Biochemist: The target is a TIGR00725 family protein, with this sequence: MRVSLIGGGSVPPETAATAERVGRLAGERGHTLVCGGLGGVMEAACRGARDAGGETVGILPTADPADANEFVTTPVATGLGHARNALVPLNGDAVVAVDGGPGTLSELGFALVFDRPVAGLDTHAVDGVEACDSAAEALAYVEDVVGRP

The starting binder is an antibody Fv, numbered sequentially along each chain: VH: DVQLQESGPSLVKPSQTLSLTCSVTGDTSLVQKVSWIRKFPGNRLEYMGYVTYQGTTGYNPSLKSRISITRDTSKNQYYLDLNSVTTEDTATYYCANLQKDYWGQGTLVTVSA VL: DIVLTQSPATLSVTPGNSVSLSCRASQSIYIDLHWYQQKSHESPRLLIKAAKYLASGIPSRFSGSGSGTDFTLSINSVETEDFGMYFCQQSGSVVLTFGGGTKLEIK

Modelled complex:
Amino acid sequence: MRVSLIGGGSVPPETAATAERVGRLAGERGHTLVCGGLGGVMEAACRGARDAGGETVGILPTADPADANEFVTTPVATGLGHARNALVPLNGDAVVAVDGGPGTLSELGFALVFDRPVAGLDTHAVDGVEACDSAAEALAYVEDVVGRP
Amino acid sequence: DVQLQESGPSLVKPSQTLSLTCSVTGDTSLVQKVSWIRKFPGNRLEYMGYVTYQGTTGYNPSLKSRISITRDTSKNQYYLDLNSVTTEDTATYYCANLQKDYWGQGTLVTVSA
Amino acid sequence: DIVLTQSPATLSVTPGNSVSLSCRASQSIYIDLHWYQQKSHESPRLLIKAAKYLASGIPSRFSGSGSGTDFTLSINSVETEDFGMYFCQQSGSVVLTFGGGTKLEIK
Repeated sequence: MRVSLIGGGSVPPETAATAERVGRLAGERGHTLVCGGLGGVMEAACRGARDAGGETVGILPTADPADANEFVTTPVATGLGHARNALVPLNGDAVVAVDGGPGTLSELGFALVFDRPVAGLDTHAVDGVEACDSAAEALAYVEDVVGRP
Repeated sequence: DVQLQESGPSLVKPSQTLSLTCSVTGDTSLVQKVSWIRKFPGNRLEYMGYVTYQGTTGYNPSLKSRISITRDTSKNQYYLDLNSVTTEDTATYYCANLQKDYWGQGTLVTVSA
Repeated sequence: DIVLTQSPATLSVTPGNSVSLSCRASQSIYIDLHWYQQKSHESPRLLIKAAKYLASGIPSRFSGSGSGTDFTLSINSVETEDFGMYFCQQSGSVVLTFGGGTKLEIK
């Protein structure tokens, strides 16, 4: 499936390590990682997915595909600025959120409006976001919910 | 500022159901998930399972036939039921939010005839 | 299930000396290994998360290292308040498991 990864563009190393673990597990399990294509959580998750041989899609706010981090395999320029935040959850079957700035909160809102399953790792406490303690738990949750009849 | 506190019986007879309550007080919005962990005599820790605010549960497979973890969000209470207990279930039981490292004080439950 | 093997089972140390505690996983868990301290009659307390990141409020004399299957908790210049049980805990799989613990005691 496609797993949308959302989170901050500039984060502490421990937060980046969590995102990298999510990306690595997604790649190992044959999922495509979808993200905003920039730094921080997005770059760490793409790095993890690529290390596991997984595909990464970066949906960029800018008009230049070259703005994507080096671990994005398919950059998608949009030129939409902040409006791009809706496209990241829209283009996933499920969402994993790591950390929480205002951009993450907006993406969580769109994910819930689009009825995407959402697993959270140290992110905003919002109804509809499943609180998980690990990348393994987060992926297991979204895989289970997407697999339901 | 959050407190978790376990409550329930300290003595349970074999074959009965052990039932414990975890009460969450203070800023309860910080607790979106409660896990149950027990410590056996001899200091071995076992993760038993969890329930989230949304009602999702996950159980240790070794306990899955006997365990039920539930919650009442209106009371900020989380419940552990362990069926068909034996003396091997004697332990100190903790409720916790692992994300925030909030733990109850633990409650010793002895299973004895 | 992922088995965590801690060694030694007991470690006797004179305050002021440094120690290292070992945790070995039965399969790779990348960096999903956490360390807890539990003193007598207290609840567990998180020391280190994700192999090496100090938890909030934990003194800098504690440090963690390792990835994959081999992990180490180090205590530089042990203080009398550090005696107690130490557990590693993995979150590399959905089923969380703990190590058997290392008892740190005064020599």

Where does it sit?

Structural biologist: The heavy chain mainly faces an acidic target loop running from D122 to S134. The light chain mainly meets a helical stretch from P13 to R24, and both reach the helix carrying A136 and E137. All the complexes are computed models, so structures and binding outcomes alike are predictions rather than measurements.

Biochemist: What happens with L to R at light-chain position 96?

Structural biologist: This CDR-L3 leucine has no lasting contact with the target. The design ranks far worse. The arginine forms a salt bridge with target D133 and hydrogen-bonds to its backbone, but heavy-chain Y50 leaves target E137, and light-chain G92 loses its hydrogen bond to target R21. Fitting the arginine in may disturb the surrounding interface.

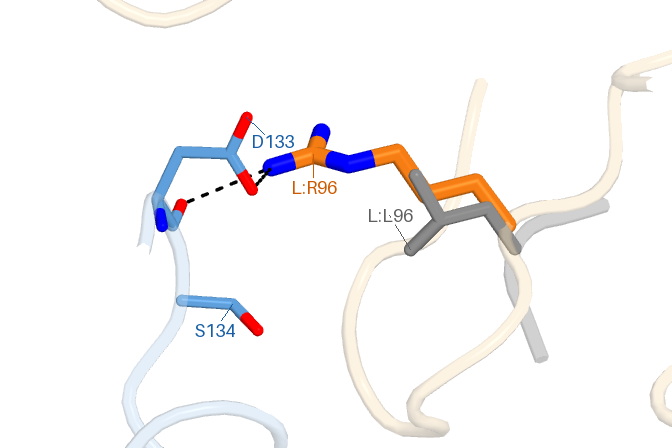
Light-chain L to R at position 96, with the old side chain gray, the new one orange, and target D133 and S134 blue. The close-ups each come from a single predicted structure, whose polar contacts are dashed; only those that persist from model to model count as bonds in the text.

Biochemist: And V to Y at light-chain position 94?

Structural biologist: The valine, also in CDR-L3, rests against target A136. Predicted binding is far weaker. The complex cannot be modelled reliably, so new contacts are unknown, though a ring may be too bulky here.

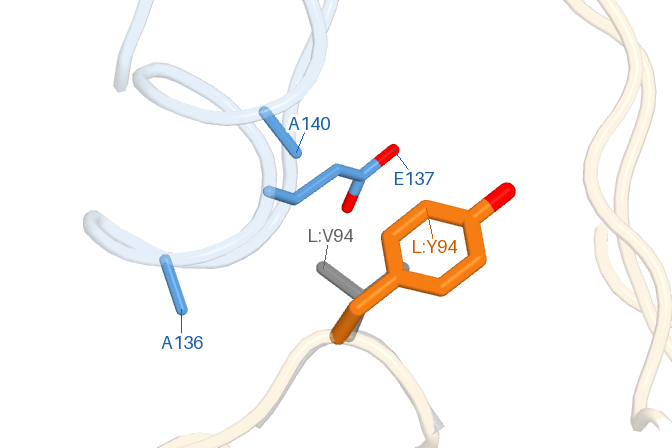
Light-chain V to Y at position 94, with target A136, E137 and A140.

Biochemist: How about T to H at heavy-chain position 52?

Structural biologist: This CDR-H2 threonine packs against target E130 and hydrogen-bonds to it. The swap is predicted to diminish binding. Histidine keeps both interactions, and also packs against target A131 and hydrogen-bonds to its backbone. The contacts don't explain the decline.

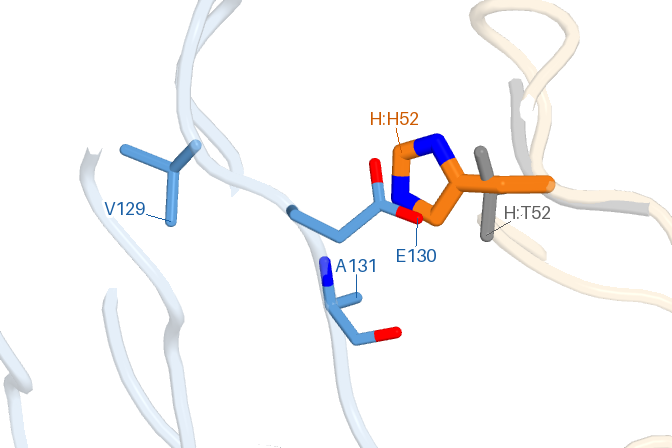
Heavy-chain T to H at position 52, with target V129, E130 and A131.

Biochemist: What does Y to Q at light-chain position 53 do?

Structural biologist: The tyrosine, in CDR-L2, lies over target P13 and E14. This design ranks far worse, and its placement on the target is uncertain. Aromatic rings pack well against proline, and glutamine probably cannot replace that broad surface.

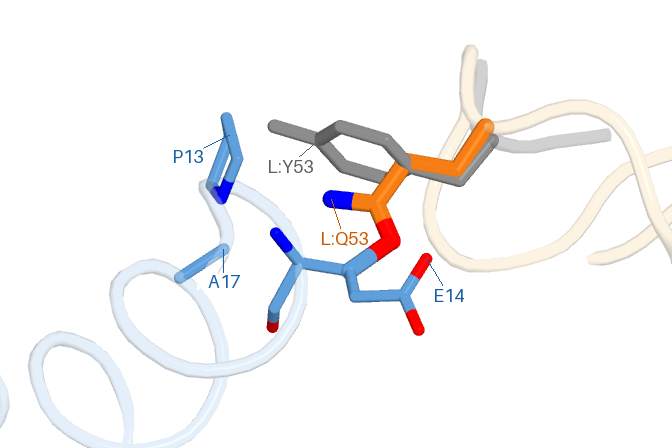
Light-chain Y to Q at position 53, with target P13, E14 and A17.

Biochemist: And G to S at light-chain position 92?

Structural biologist: This CDR-L3 glycine hydrogen-bonds to target R21 through its backbone. Predicted binding is essentially unchanged, so the starting design remains the incumbent. Serine also bonds to R21, and the backbone of heavy-chain Q99 gains a hydrogen bond to target D133, while heavy-chain Y50 loses its packing against target E137. These changes may cancel out.

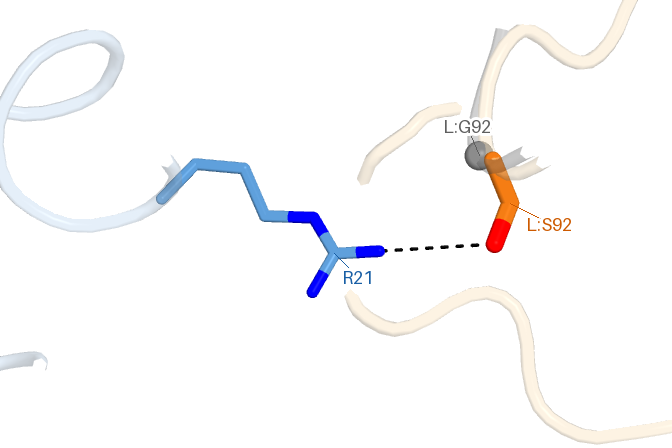
Light-chain G to S at position 92, with target R21.

Biochemist: What about S to D at light-chain position 91?

Structural biologist: The serine, in CDR-L3, only grazes target S134 and A136. The design ranks better and becomes the incumbent. Aspartate packs against S134, and the backbone hydrogen bond from heavy-chain Q99 to target D133 appears again, this time with heavy-chain Y50 keeping its contact. A closer fit along this loop may explain the gain.

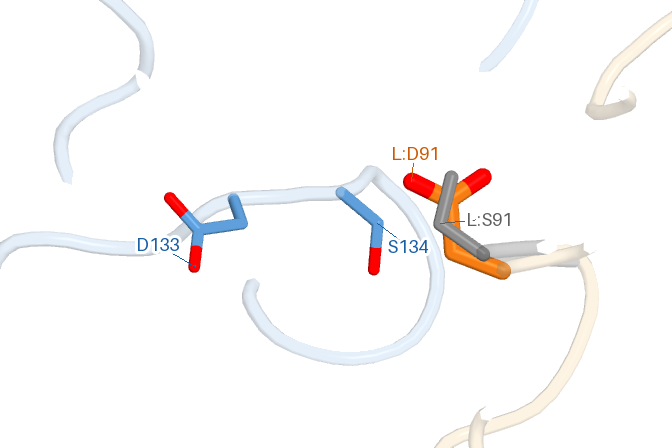
Light-chain S to D at position 91, with target D133 and S134.

Biochemist: Suppose that design takes Q to M at heavy-chain position 32, Q to E at heavy-chain position 99, and G to E at light-chain position 92.

Structural biologist: Heavy-chain Q32, in CDR-H1, packs against target A125. Heavy-chain Q99, in CDR-H3, touches and hydrogen-bonds to target D122, besides its backbone bond to D133. Light-chain G92 now just brushes target A136. Together, the swaps rank worse.

Methionine still meets A125, and light-chain E92 hardly reaches A136. Heavy-chain E99 bonds to the backbone of D122 but brings two negative charges close together. That repulsion may outweigh a new salt bridge between light-chain D91 and target R21, although no swap is tested alone.

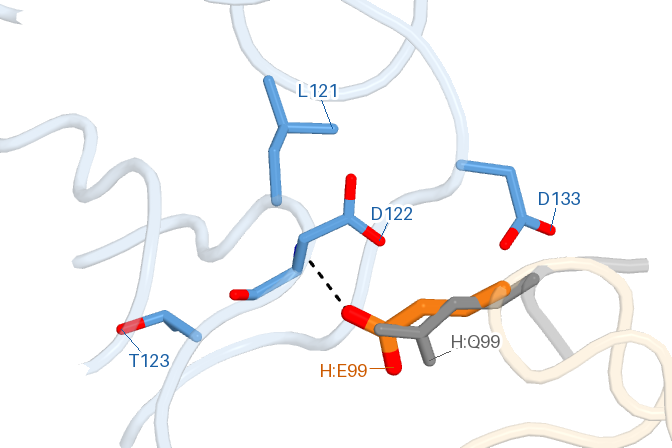
Heavy-chain Q to E at position 99, with target L121, D122, T123 and D133.

Biochemist: What comes of Y to N at light-chain position 30?

Structural biologist: This CDR-L1 tyrosine hydrogen-bonds to target E20 and lies against R21 and R24. The design ranks about level with the incumbent, which stays. Asparagine loses the bond and only skims the arginines, suggesting that the tyrosine's contacts are dispensable.

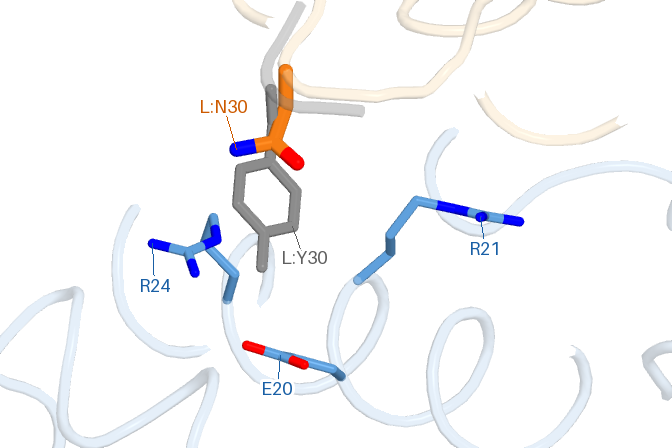
Light-chain Y to N at position 30, with target E20, R21 and R24.

Biochemist: And Y to V at light-chain position 30?

Structural biologist: It replaces the same tyrosine, touching target E20, R21 and R24. Predicted binding is weaker. Valine still packs against both arginines, and losing the E20 bond is an insufficient explanation, since asparagine loses it too. Perhaps a branched, wholly nonpolar side chain suits this charged patch poorly.

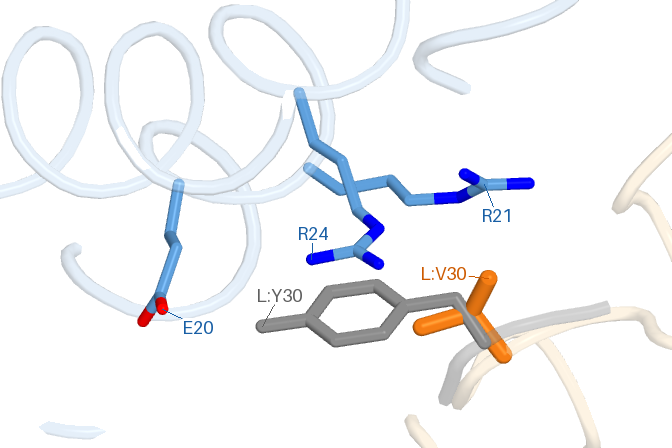
Light-chain Y to V at position 30, with target E20, R21 and R24.

Biochemist: How does Q to K at heavy-chain position 32 fare?

Structural biologist: The glutamine sits against target A125. Predicted binding stays about the same, and the swap is not kept. Lysine preserves that packing and finds no new partner.

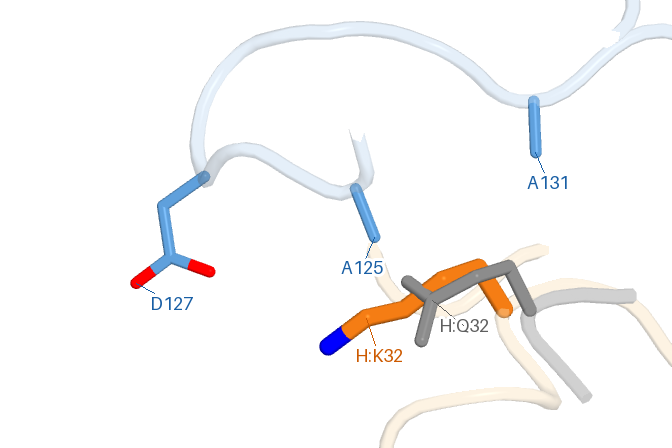
Heavy-chain Q to K at position 32, with target A125, D127 and A131.

Biochemist: And Q to R at heavy-chain position 32?

Structural biologist: Again the starting point is glutamine against target A125. This swap is predicted to boost binding, and it joins light-chain D91 in the incumbent. Arginine retains the packing and adds a salt bridge to target D127. Lysine carries the same charge, so the advantage probably comes from the reach and geometry of arginine's guanidinium group.

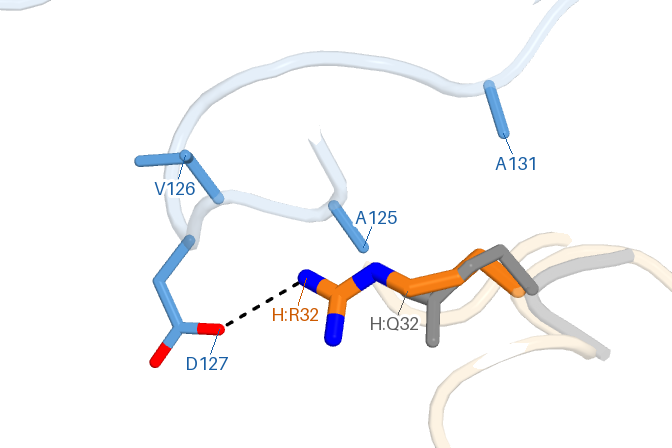
Heavy-chain Q to R at position 32, with target A125, V126, D127 and A131.

Biochemist: What about combining T to S at heavy-chain position 52, Q to R at heavy-chain position 99, and Y to F at light-chain position 53?

Structural biologist: The threonine touches and hydrogen-bonds to target E130. The glutamine packs against target D122 and bonds to D133 through its own backbone. The tyrosine covers target P13, E14 and A17. Predicted binding is stronger, and all three swaps enter the incumbent.

Serine keeps the E130 hydrogen bond without the packing, and phenylalanine covers the same patch as tyrosine. Arginine keeps glutamine's contacts and forms a salt bridge with D122, while heavy-chain K100 loses its own bridge to that residue. The arginine also packs against D133 and hydrogen-bonds to target T18 and the D133 backbone. That network plausibly helps, but the swaps' contributions cannot be separated.

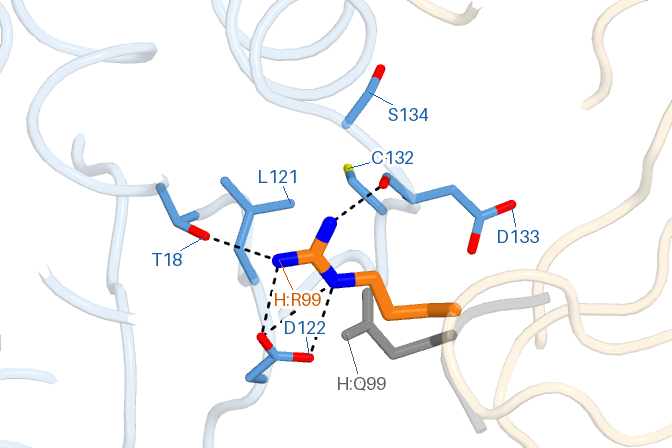
Heavy-chain Q to R at position 99, with target T18, L121, D122, C132, D133 and S134.

Biochemist: Within the heavy chain, what about R to A at position 32, Y to I at position 50, and L to K at position 98?

Structural biologist: The arginine meets target A125 and D127, the CDR-H2 tyrosine rests against target E137, and the CDR-H3 leucine makes only glancing contact with target D133. The design ranks far worse, with no dependable model of the complex. Alanine cannot make the D127 salt bridge, which may contribute, but either of the other swaps could also do harm.

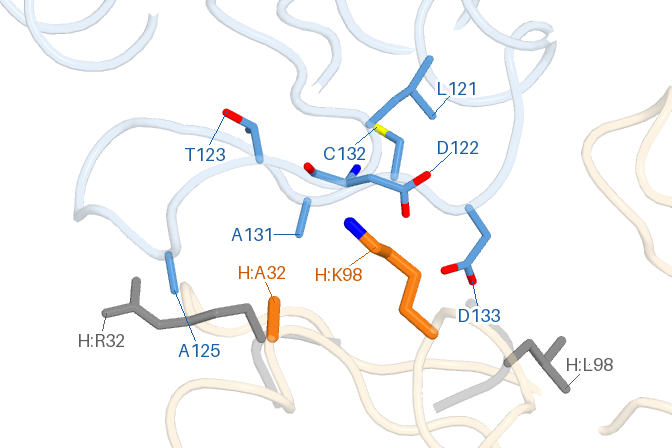
Heavy-chain L to K at position 98 and R to A at position 32, with target residues including D122, A125 and D133.

Biochemist: And K to L at heavy-chain position 33, R to Q at heavy-chain position 99, and D to S at light-chain position 91?

Structural biologist: The CDR-H1 lysine forms salt bridges with target D133 and E137. The arginine links target T18, D122 and D133, and the aspartate packs against target S134. These swaps are predicted to diminish binding greatly, so the incumbent stands.

Leucine packs against target C132 and D133, glutamine keeps only its packing against D122, and serine scarcely reaches target S134 and A136. Heavy-chain K100 regains its bridge to D122, and light-chain V94 meets E137. Those gains seemingly cannot offset the lost salt bridges and hydrogen bonds, though no single swap can be blamed.

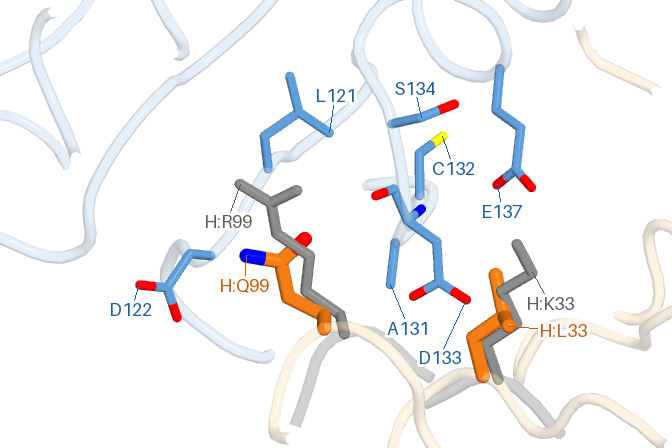
Heavy-chain R to Q at position 99 and K to L at position 33, with target residues including D122, C132, D133 and E137.

Biochemist: Which design is best overall?

Structural biologist: The one carrying heavy-chain R32, S52 and R99 with light-chain F53 and D91. It ranks far better than the start, and its interface is predicted with confidence. Its sequence is: VH: DVQLQESGPSLVKPSQTLSLTCSVTGDTSLVRKVSWIRKFPGNRLEYMGYVSYQGTTGYNPSLKSRISITRDTSKNQYYLDLNSVTTEDTATYYCANLRKDYWGQGTLVTVSA VL: DIVLTQSPATLSVTPGNSVSLSCRASQSIYIDLHWYQQKSHESPRLLIKAAKFLASGIPSRFSGSGSGTDFTLSINSVETEDFGMYFCQQDGSVVLTFGGGTKLEIK

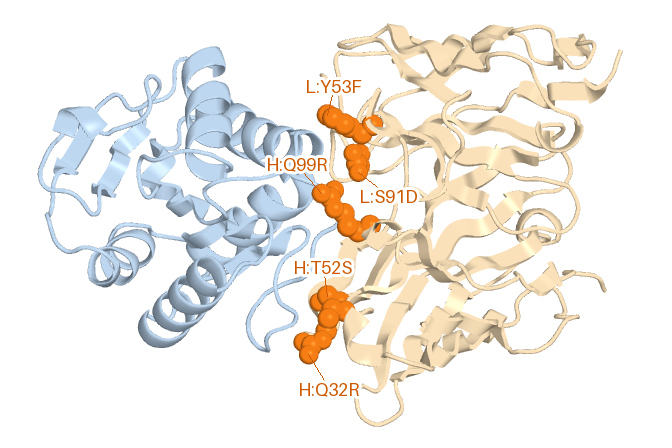
The whole final complex, with the target pale blue, the binder pale orange, and side chains that differ from the start as orange spheres.

Biochemist: So what does this target want from a binder?

Structural biologist: The predictions favor positive side chains that reach its acidic residues: heavy-chain R32 for target D127, heavy-chain K33 for D133 and E137, and heavy-chain R99 for D122. Target E130 takes hydrogen bonds from polar heavy-chain S52, Q54 and T56, with a small hydroxyl side chain preferred to histidine at position 52. Heavy-chain Y50 supplies packing against target E137.

On the light chain, they favor an aromatic ring at position 53 over target P13, E14 and A17, and aspartate at position 91 against target S134. Light-chain D32 and K49 pair with target R21 and E14 respectively, though no swap tests them.

They argue against arginine at light-chain position 96, tyrosine at 94, glutamine at 53 and valine at 30. Less directly, the combined swaps warn against placing an acid beside target D122 or removing the positive charges that face the acidic loop.